# Substitutions at the interface between a minibinder and a DUF192 protein

The target is a DUF192 domain-containing protein from Gammaproteobacteria, possibly one domain of it, with the sequence: MKWLTAGVCGVALLWLAGCTGQERIEIRVDGARATVELARTPEQRARGLMQRYQLDEGEGMLLVYPRPQTISLWMKDVPIPLDAAFFDEQGALVNIRSMIPDGGKRVYYSQAPALYALEMKQGWFARQGIGVGARLHLPRVIRAQ

The starting design is a 63-residue minibinder with the sequence: DEEEEEEEARRLARRMKEAAAERDGANADQLADLYYHFKRSLAAGGPVSDEQKREARRLLREE

The two are predicted to dock like this:
């Protein structure tokens, strides 16, 4: 009975696969550590943290863009408040926006061209003392797809 | 009315998808990203905001 010893059928494999196709990495903003999912494609960036009803402290998402640009974010189907920090291609903080679940009505912009958007639980940047002069540190070169 | 607004959103999404495939640089990237936002909103039957529609028109004009 090899199927019984190999576990369950293909449906169970889909259940176990729990993979979204997104990497998770550890980053730093100054001395603060965060564990983040990467969003590197247009589809991944648009999905963001949709339908995430819970986010642990120090967990979030890093949106990576293919080139410096004014980044636009929306809170469509994101049920918890988030803060977003925008970083330029050198990793320097551009600005931070507090974002609320509003069904996608508001657009939240970077104030200057940025290459990264870091979405964290509301208040995380303030609790870490992250503000003007902060710098994002990545564990390796990360490019958008 | 709402039906006209939804039809405009679908037209904008189609135009953005086409423009993103034809253009280069940051404009093309921004169009592709905004297209996916429109696509998700329309598939869920939810509204596309006036701000999103204004952004779409702006990006389409920038070329």

The site includes a target helix carrying Pro42, Glu43, Arg45, Ala46 and Arg47, the nearby Met50, and loops spanning Pro66 to Lys76 and Gly104 to Tyr109. Helix 2 of the binder lies against the target helix and the first of these loops, while helix 3 and the loop before it reach toward the second.

All structures and outcomes here are computational predictions, untested by experiment. Each mutant is made from the best design so far and compared with it, and every substitution is in the binder.

## Helix 2 and its flanks

L34V is computed to be neutral. Leucine and valine at this helix 2 position both rest against the target's Trp74, so the longer side chain appears to offer no advantage. The binder's Glu51 loses its packing with target Val107, and the starting design is retained.

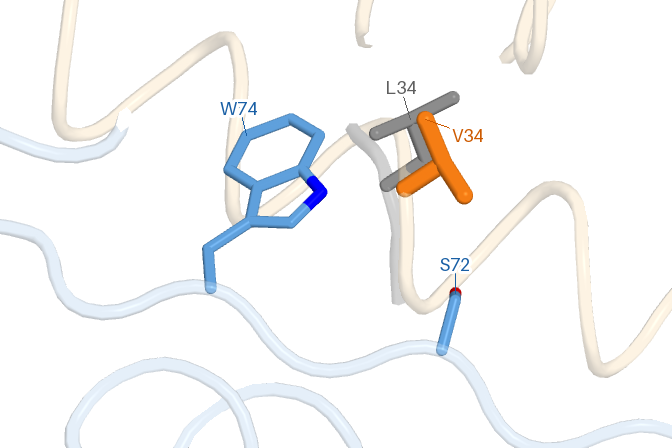
L34V near target Ser72 and Trp74, with the old side chain in gray, the new one in orange and target residues in blue. Each close-up shows one of several predicted models, with close polar atoms joined by dashes; the text counts only contacts that most of the models share.

For H37Y, the computed effect is also neutral. His37 in helix 2 touches the target's Ala46 and Trp74. Tyrosine keeps those partners, extends to Met50 and Lys76, and hydrogen-bonds to the Lys76 backbone. The added contacts bring no evident gain, and histidine stays.

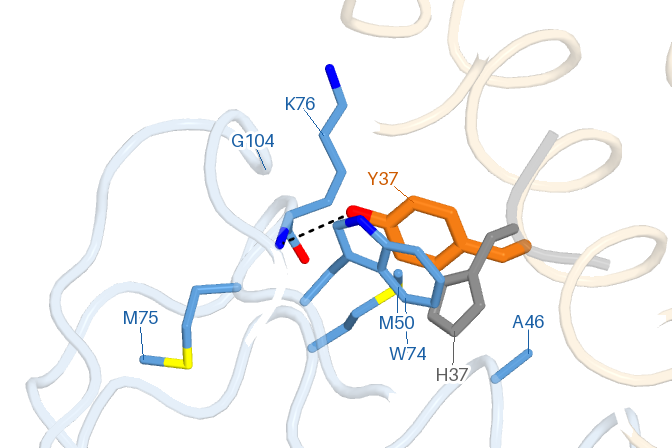
H37Y with target Ala46, Met50, Trp74 and Lys76.

The pair Y36M and R40I, both in helix 2, is computed to be strongly favorable. Met36 covers the target's Pro42 and Glu43, just as tyrosine does. Arg40 lies against target Met50 and Arg47, bringing like charges together, whereas Ile40 settles on Ala46 and Met50. Replacing that repulsion with hydrophobic packing is a plausible source of the gain, although the substitutions are not separated here. This mutant becomes the best design so far.

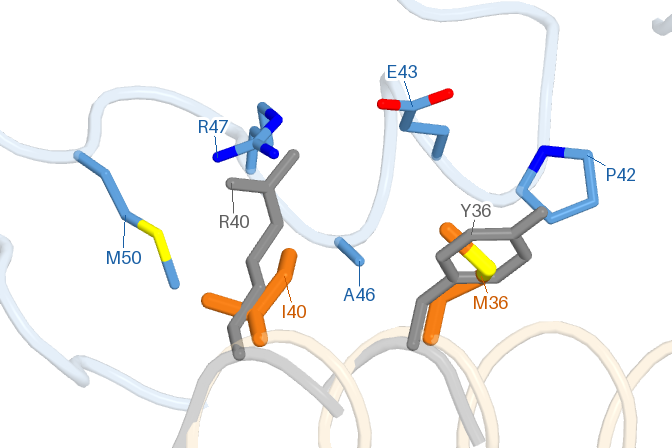
Y36M and R40I with target Pro42, Glu43, Ala46, Arg47 and Met50.

Combining G25K with D29E is computed to be strongly unfavorable. In the parent design, Gly25, in the loop before helix 2, only grazes the target's Arg67, while Asp29 forms a salt bridge with that arginine and packs against Pro66. The mutant cannot be placed reliably on the target, so its contacts are unknown. A lysine near Arg67 may be repelled, or glutamate may be too long for the salt bridge. Both are discarded.

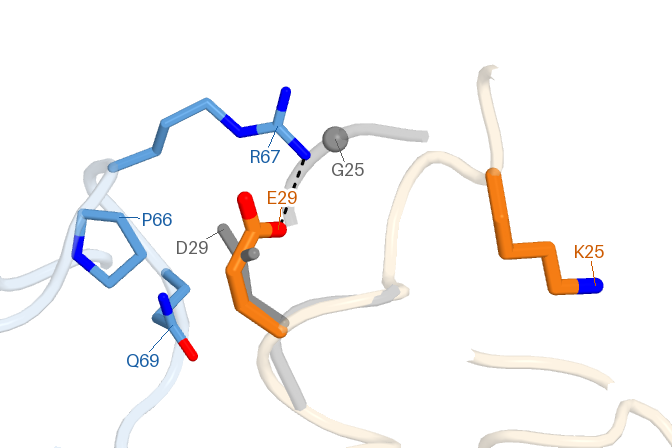
G25K and D29E with target Pro66, Arg67 and Gln69.

S41V leaves the computed interface quality about the same. Ser41 in helix 2 sits at the edge of the target's Trp74 and Lys76, and valine packs against Lys76. Elsewhere, the binder's Leu34 meets Trp74, Pro47 gains a backbone hydrogen bond to Lys76, and His37 trades target Ala46 for Lys76. These shifts give no net benefit, and serine is kept.

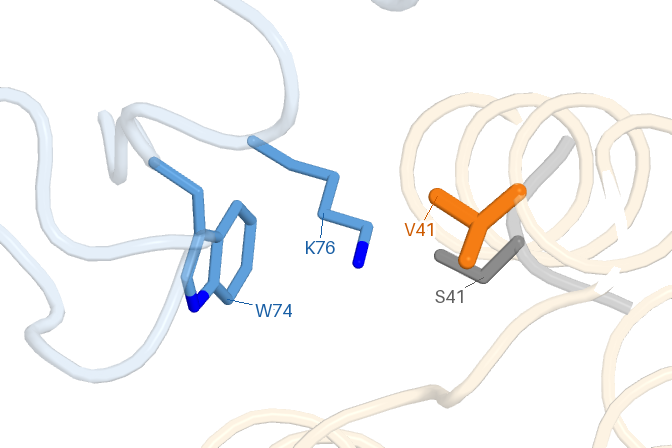
S41V with target Trp74 and Lys76.

I40D is computed to be strongly unfavorable. Isoleucine covers the target's Ala46 and Met50, but aspartate hardly reaches Ala46 and forms no salt bridge with the nearby Arg47. This single substitution suggests that position 40 needs nonpolar bulk, and that a charge opposite to Arg47 is no replacement for it. Ile40 stays.

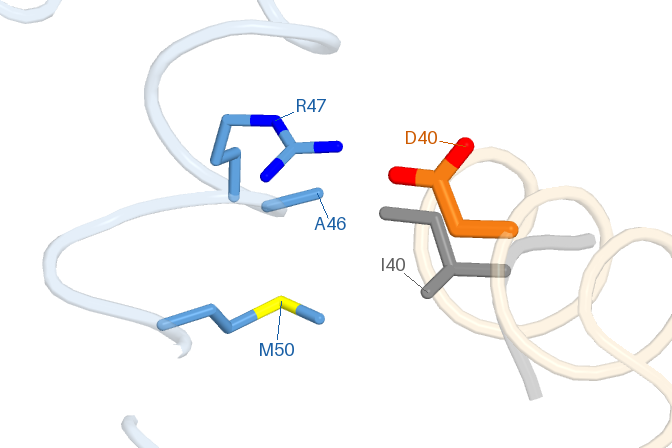
I40D with target Ala46, Arg47 and Met50.

## Helix 3, the loop before it and the helix 2 contacts

Together, S49T and E55L are computed to be favorable. In the binder loop, Ser49 hydrogen-bonds to the backbone of target Gly104 and touches Lys105, while threonine keeps only the Lys105 contact. In helix 3, Glu55 packs against and hydrogen-bonds to target Tyr109, whereas leucine merely brushes Tyr109 and Ser72. The binder's Glu51 also loses contact with target Arg106. These losses do not explain the improvement, and neither substitution can be credited alone. Both are carried forward.

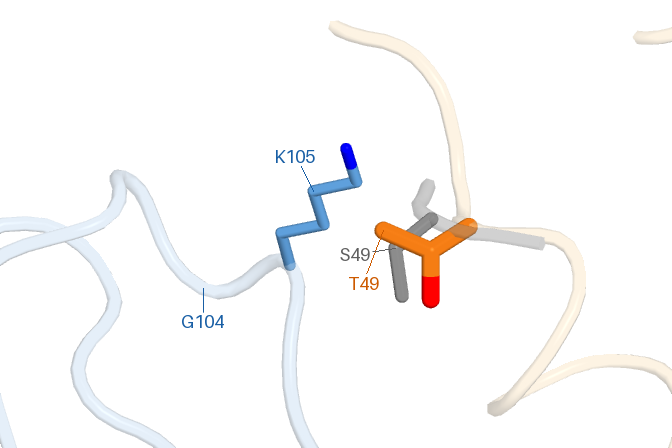
S49T with target Gly104 and Lys105.

The mutant carrying A26Q and I40F in helix 2 is computed to be unfavorable. Gln26 gives up alanine's packing on target Arg67 to touch Gln69 and hydrogen-bond to the Pro68 backbone. In the best design so far, Ile40 spans the target's Ala46, Met50, Trp74 and Lys76. Phenylalanine keeps Ala46 and Met50 but turns from the other two toward Glu43 and Arg47. The binder's Ala32 gains target Pro42, and Glu51 loses its hydrogen bond to the Val107 backbone. The ring may fit less well than isoleucine, though Gln26 could equally be responsible. Neither is kept.

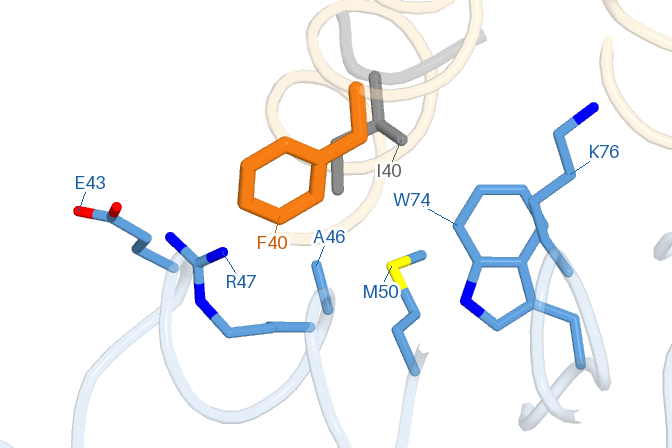
I40F with target Glu43, Ala46, Arg47, Met50, Trp74 and Lys76.

With D29N and D33G, the computed effect is strongly unfavorable. These helix 2 aspartates form salt bridges with the target's Arg67 and Arg45, respectively, and rest against Pro66 and Pro42. The mutant lacks both charges and has no dependable modelled binding position. Loss of the salt bridges is the likely cause, and glycine may also weaken the helix. Both aspartates are retained.

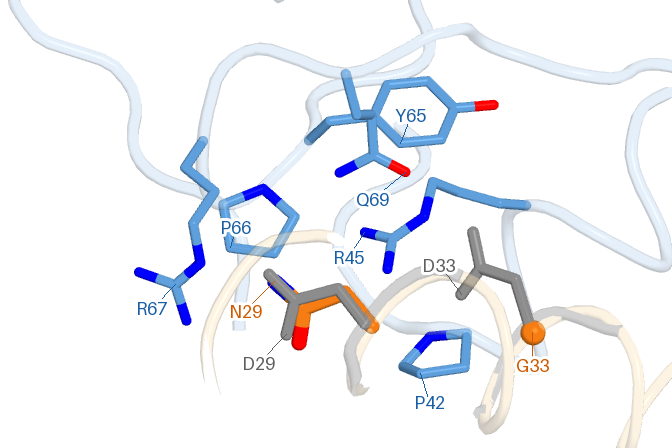
D29N and D33G, laid onto the earlier design's pose, with target Pro42, Arg45, Pro66 and Arg67.

A32T with Q52R is computed to be neutral. In helix 2, threonine turns alanine's marginal contact with target Pro42 into packing. In helix 3, arginine lies against target Trp74 as glutamine does, presumably because both offer methylene groups to the ring. The best design so far is unchanged.

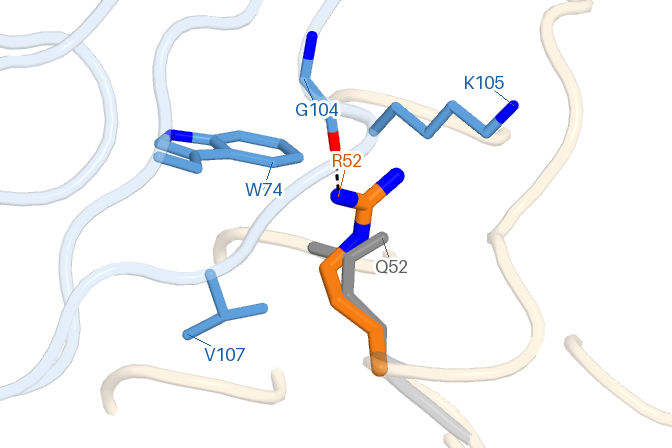
Q52R with target Trp74, Gly104, Lys105 and Val107.

Introducing I40G and E51L together is computed to be strongly unfavorable. Glycine gives up isoleucine's contacts with the target's Ala46, Met50, Trp74 and Lys76. In helix 3, Leu51 packs along target Lys105, Arg106 and Val107 but cannot reproduce glutamate's hydrogen bond to the Val107 backbone. Scattered contacts shift elsewhere, including a new hydrogen bond from the binder's Asp29 to target Gln69. The emptied position 40 would fit the I40D result, but the lost Glu51 bond may also matter. The mutant is set aside.

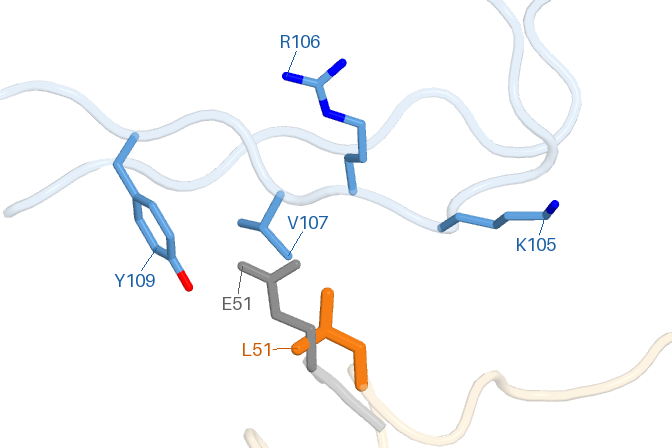
E51L with target Lys105, Arg106, Val107 and Tyr109.

G46D is computed to be favorable. Gly46, in the binder loop between helices 2 and 3, makes no lasting contact with the target, whereas aspartate forms a salt bridge with target Lys76. No other contact changes, so this charge pair is the most likely reason for the gain. Asp46 joins the best design so far.

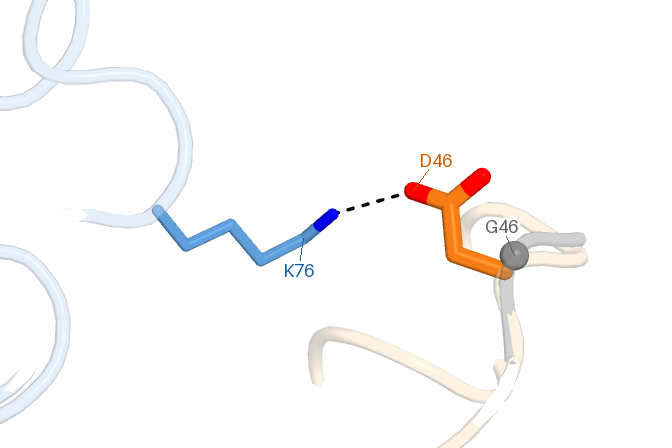
G46D with target Lys76.

## Around the target's Trp74

The computed outcome for H37A with V48M is unfavorable. Ala37 still touches the target's Trp74 but loses histidine's contact with Ala46. Neither valine nor methionine at loop position 48 engages the target steadily. The binder's Ile40 shifts from Trp74 and Lys76 toward target Arg47, and Met36 picks up Ala46. A ring at position 37 may help seat its neighbors, although an indirect effect of Met48 cannot be excluded. Neither substitution is adopted.

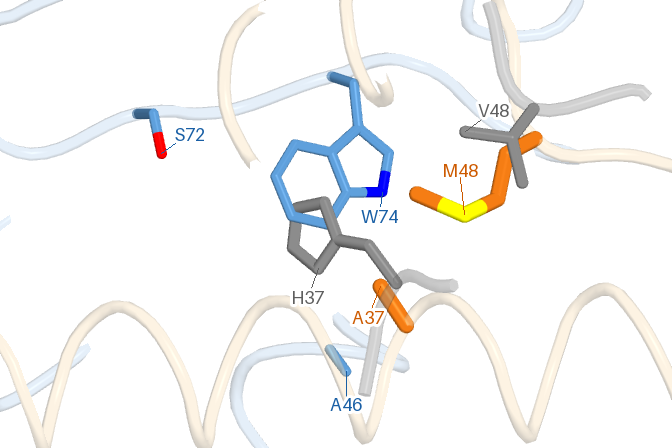
H37A and V48M with target Ala46, Ser72 and Trp74.

L34V paired with T49P is computed to be favorable. In this background, neither leucine nor valine at position 34 holds a contact with the target. Thr49 touches only target Lys105, while proline also packs against Trp74 and Gly104, and the binder's Glu51 moves its packing from Val107 to Arg106. Because L34V alone is neutral in the starting design, proline is the likelier contributor, perhaps by filling space beside Trp74 and stiffening the loop. Both substitutions are kept.

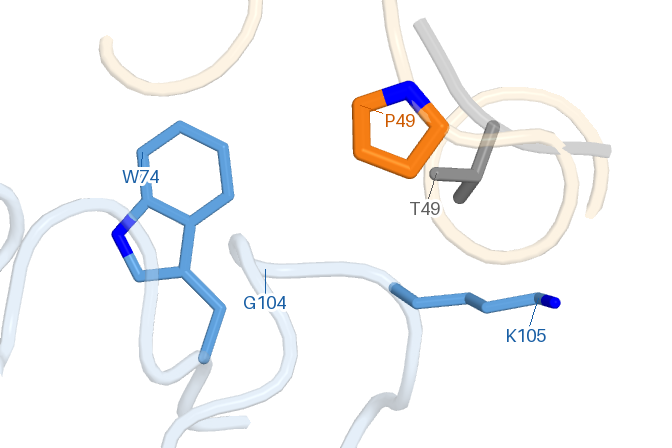
T49P with target Trp74, Gly104 and Lys105.

G25R with Q52Y is computed to be unfavorable. Arg25 finds no stable partner, losing glycine's slight contact with target Arg67. Tyr52 keeps glutamine's contact with target Trp74, adds packing on Ser72 and Val107, and hydrogen-bonds to the side chain and backbone of Ser72. Along helix 2, however, Ala26, Gln30 and Ile40 lose their packing on the target's Arg67, Gln69 and Met50, respectively. Either the larger ring or the positive charge near Arg67 could be displacing that helix. The mutant is dropped.

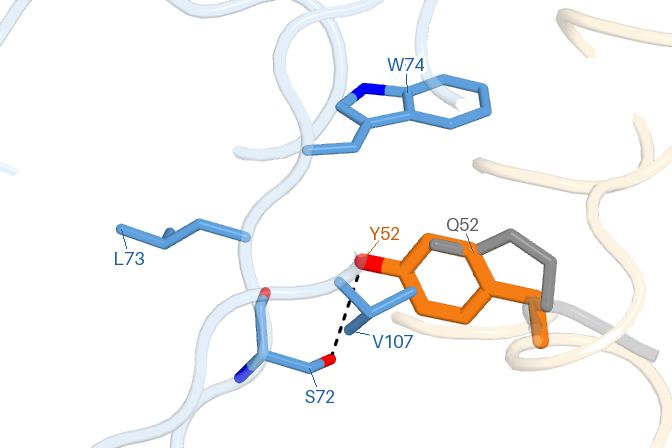
Q52Y with target Ser72, Leu73, Trp74 and Val107.

For D33E with E51H, the computed effect is strongly unfavorable. Glu33 preserves the salt bridge to target Arg45 but exchanges Pro42 for Tyr65. His51 packs along target Lys105 to Val107 and hydrogen-bonds to the backbone of Gly104 and Lys105 instead of Val107. The binder's Ile40, Pro49 and Leu55 lose the target's Trp74, Gly104 and Tyr109, respectively. Altered reach at either position may shift the binder, and histidine also removes a negative charge beside basic target residues. Asp33 and Glu51 stay.

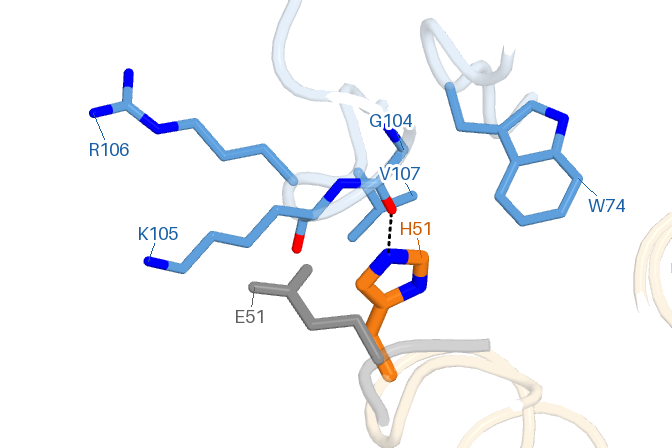
E51H with target Trp74, Gly104, Lys105, Arg106 and Val107.

The combination of H37Y and I40R is computed to be strongly unfavorable. Tyr37 touches the target's Trp74 and Lys76 but not Ala46, and Arg40 retains only Met50 among isoleucine's partners. Other contacts rearrange, with the binder's Asp33 leaving target Pro42 and Pro49 leaving Gly104. Since H37Y alone is neutral in the starting design, the return of a charged residue to the nonpolar patch is the more probable cause. Neither is carried forward.

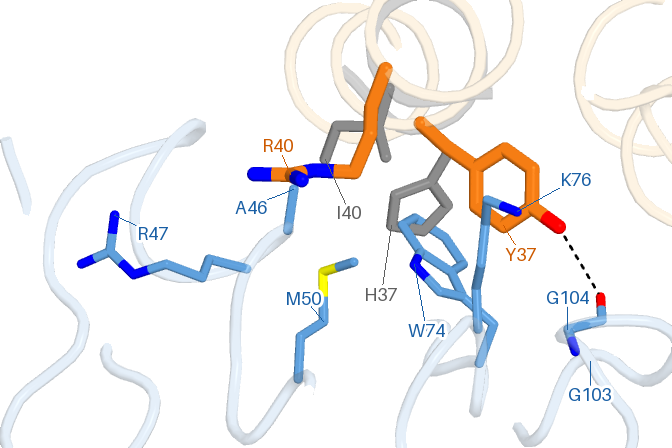
H37Y and I40R with target Ala46, Arg47, Met50, Trp74 and Lys76.

## The resulting interface

The best design overall carries L34V, Y36M, R40I, G46D, S49P (by way of threonine) and E55L. Its interface is confidently predicted, and the combined change from the start is computed to be strongly favorable.

Its sequence is: DEEEEEEEARRLARRMKEAAAERDGANADQLADVYMHFKISLAAGDPVPDEQKRLARRLLREE

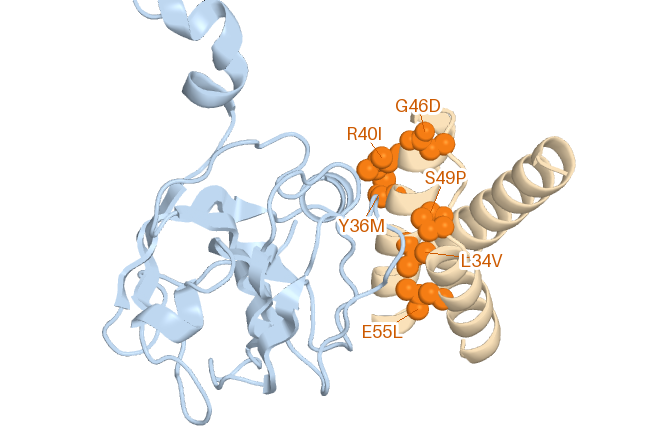
The whole final complex, with the target in pale blue, the binder in pale orange and side chains that differ from the start as orange spheres.

The predictions favor a hydrophobic center flanked by acidic residues. At the center, binder position 40 is best served by isoleucine against the target's Ala46, Met50, Trp74 and Lys76. Histidine at 37, proline at 49 and glutamine at 52 complete the packing around Trp74, and Met36 covers target Pro42 and Glu43. Around them, the binder's Asp29, Asp33 and Asp46 pair with the target's Arg67, Arg45 and Lys76, while Gln30 and Glu51 hydrogen-bond to the backbone of target Thr70 and Val107.

The clearest thing to avoid is a charged residue at position 40. On the evidence of paired substitutions only, the predictions also disfavor glycine or phenylalanine there, alanine at 37, basic residues at 25, tyrosine at 52, and replacement of Asp29, Asp33 or Glu51, even when an aspartate becomes glutamate. Positions 32, 34 and 41 appear tolerant of the modest changes tried, and added contacts are no guarantee of better predicted binding.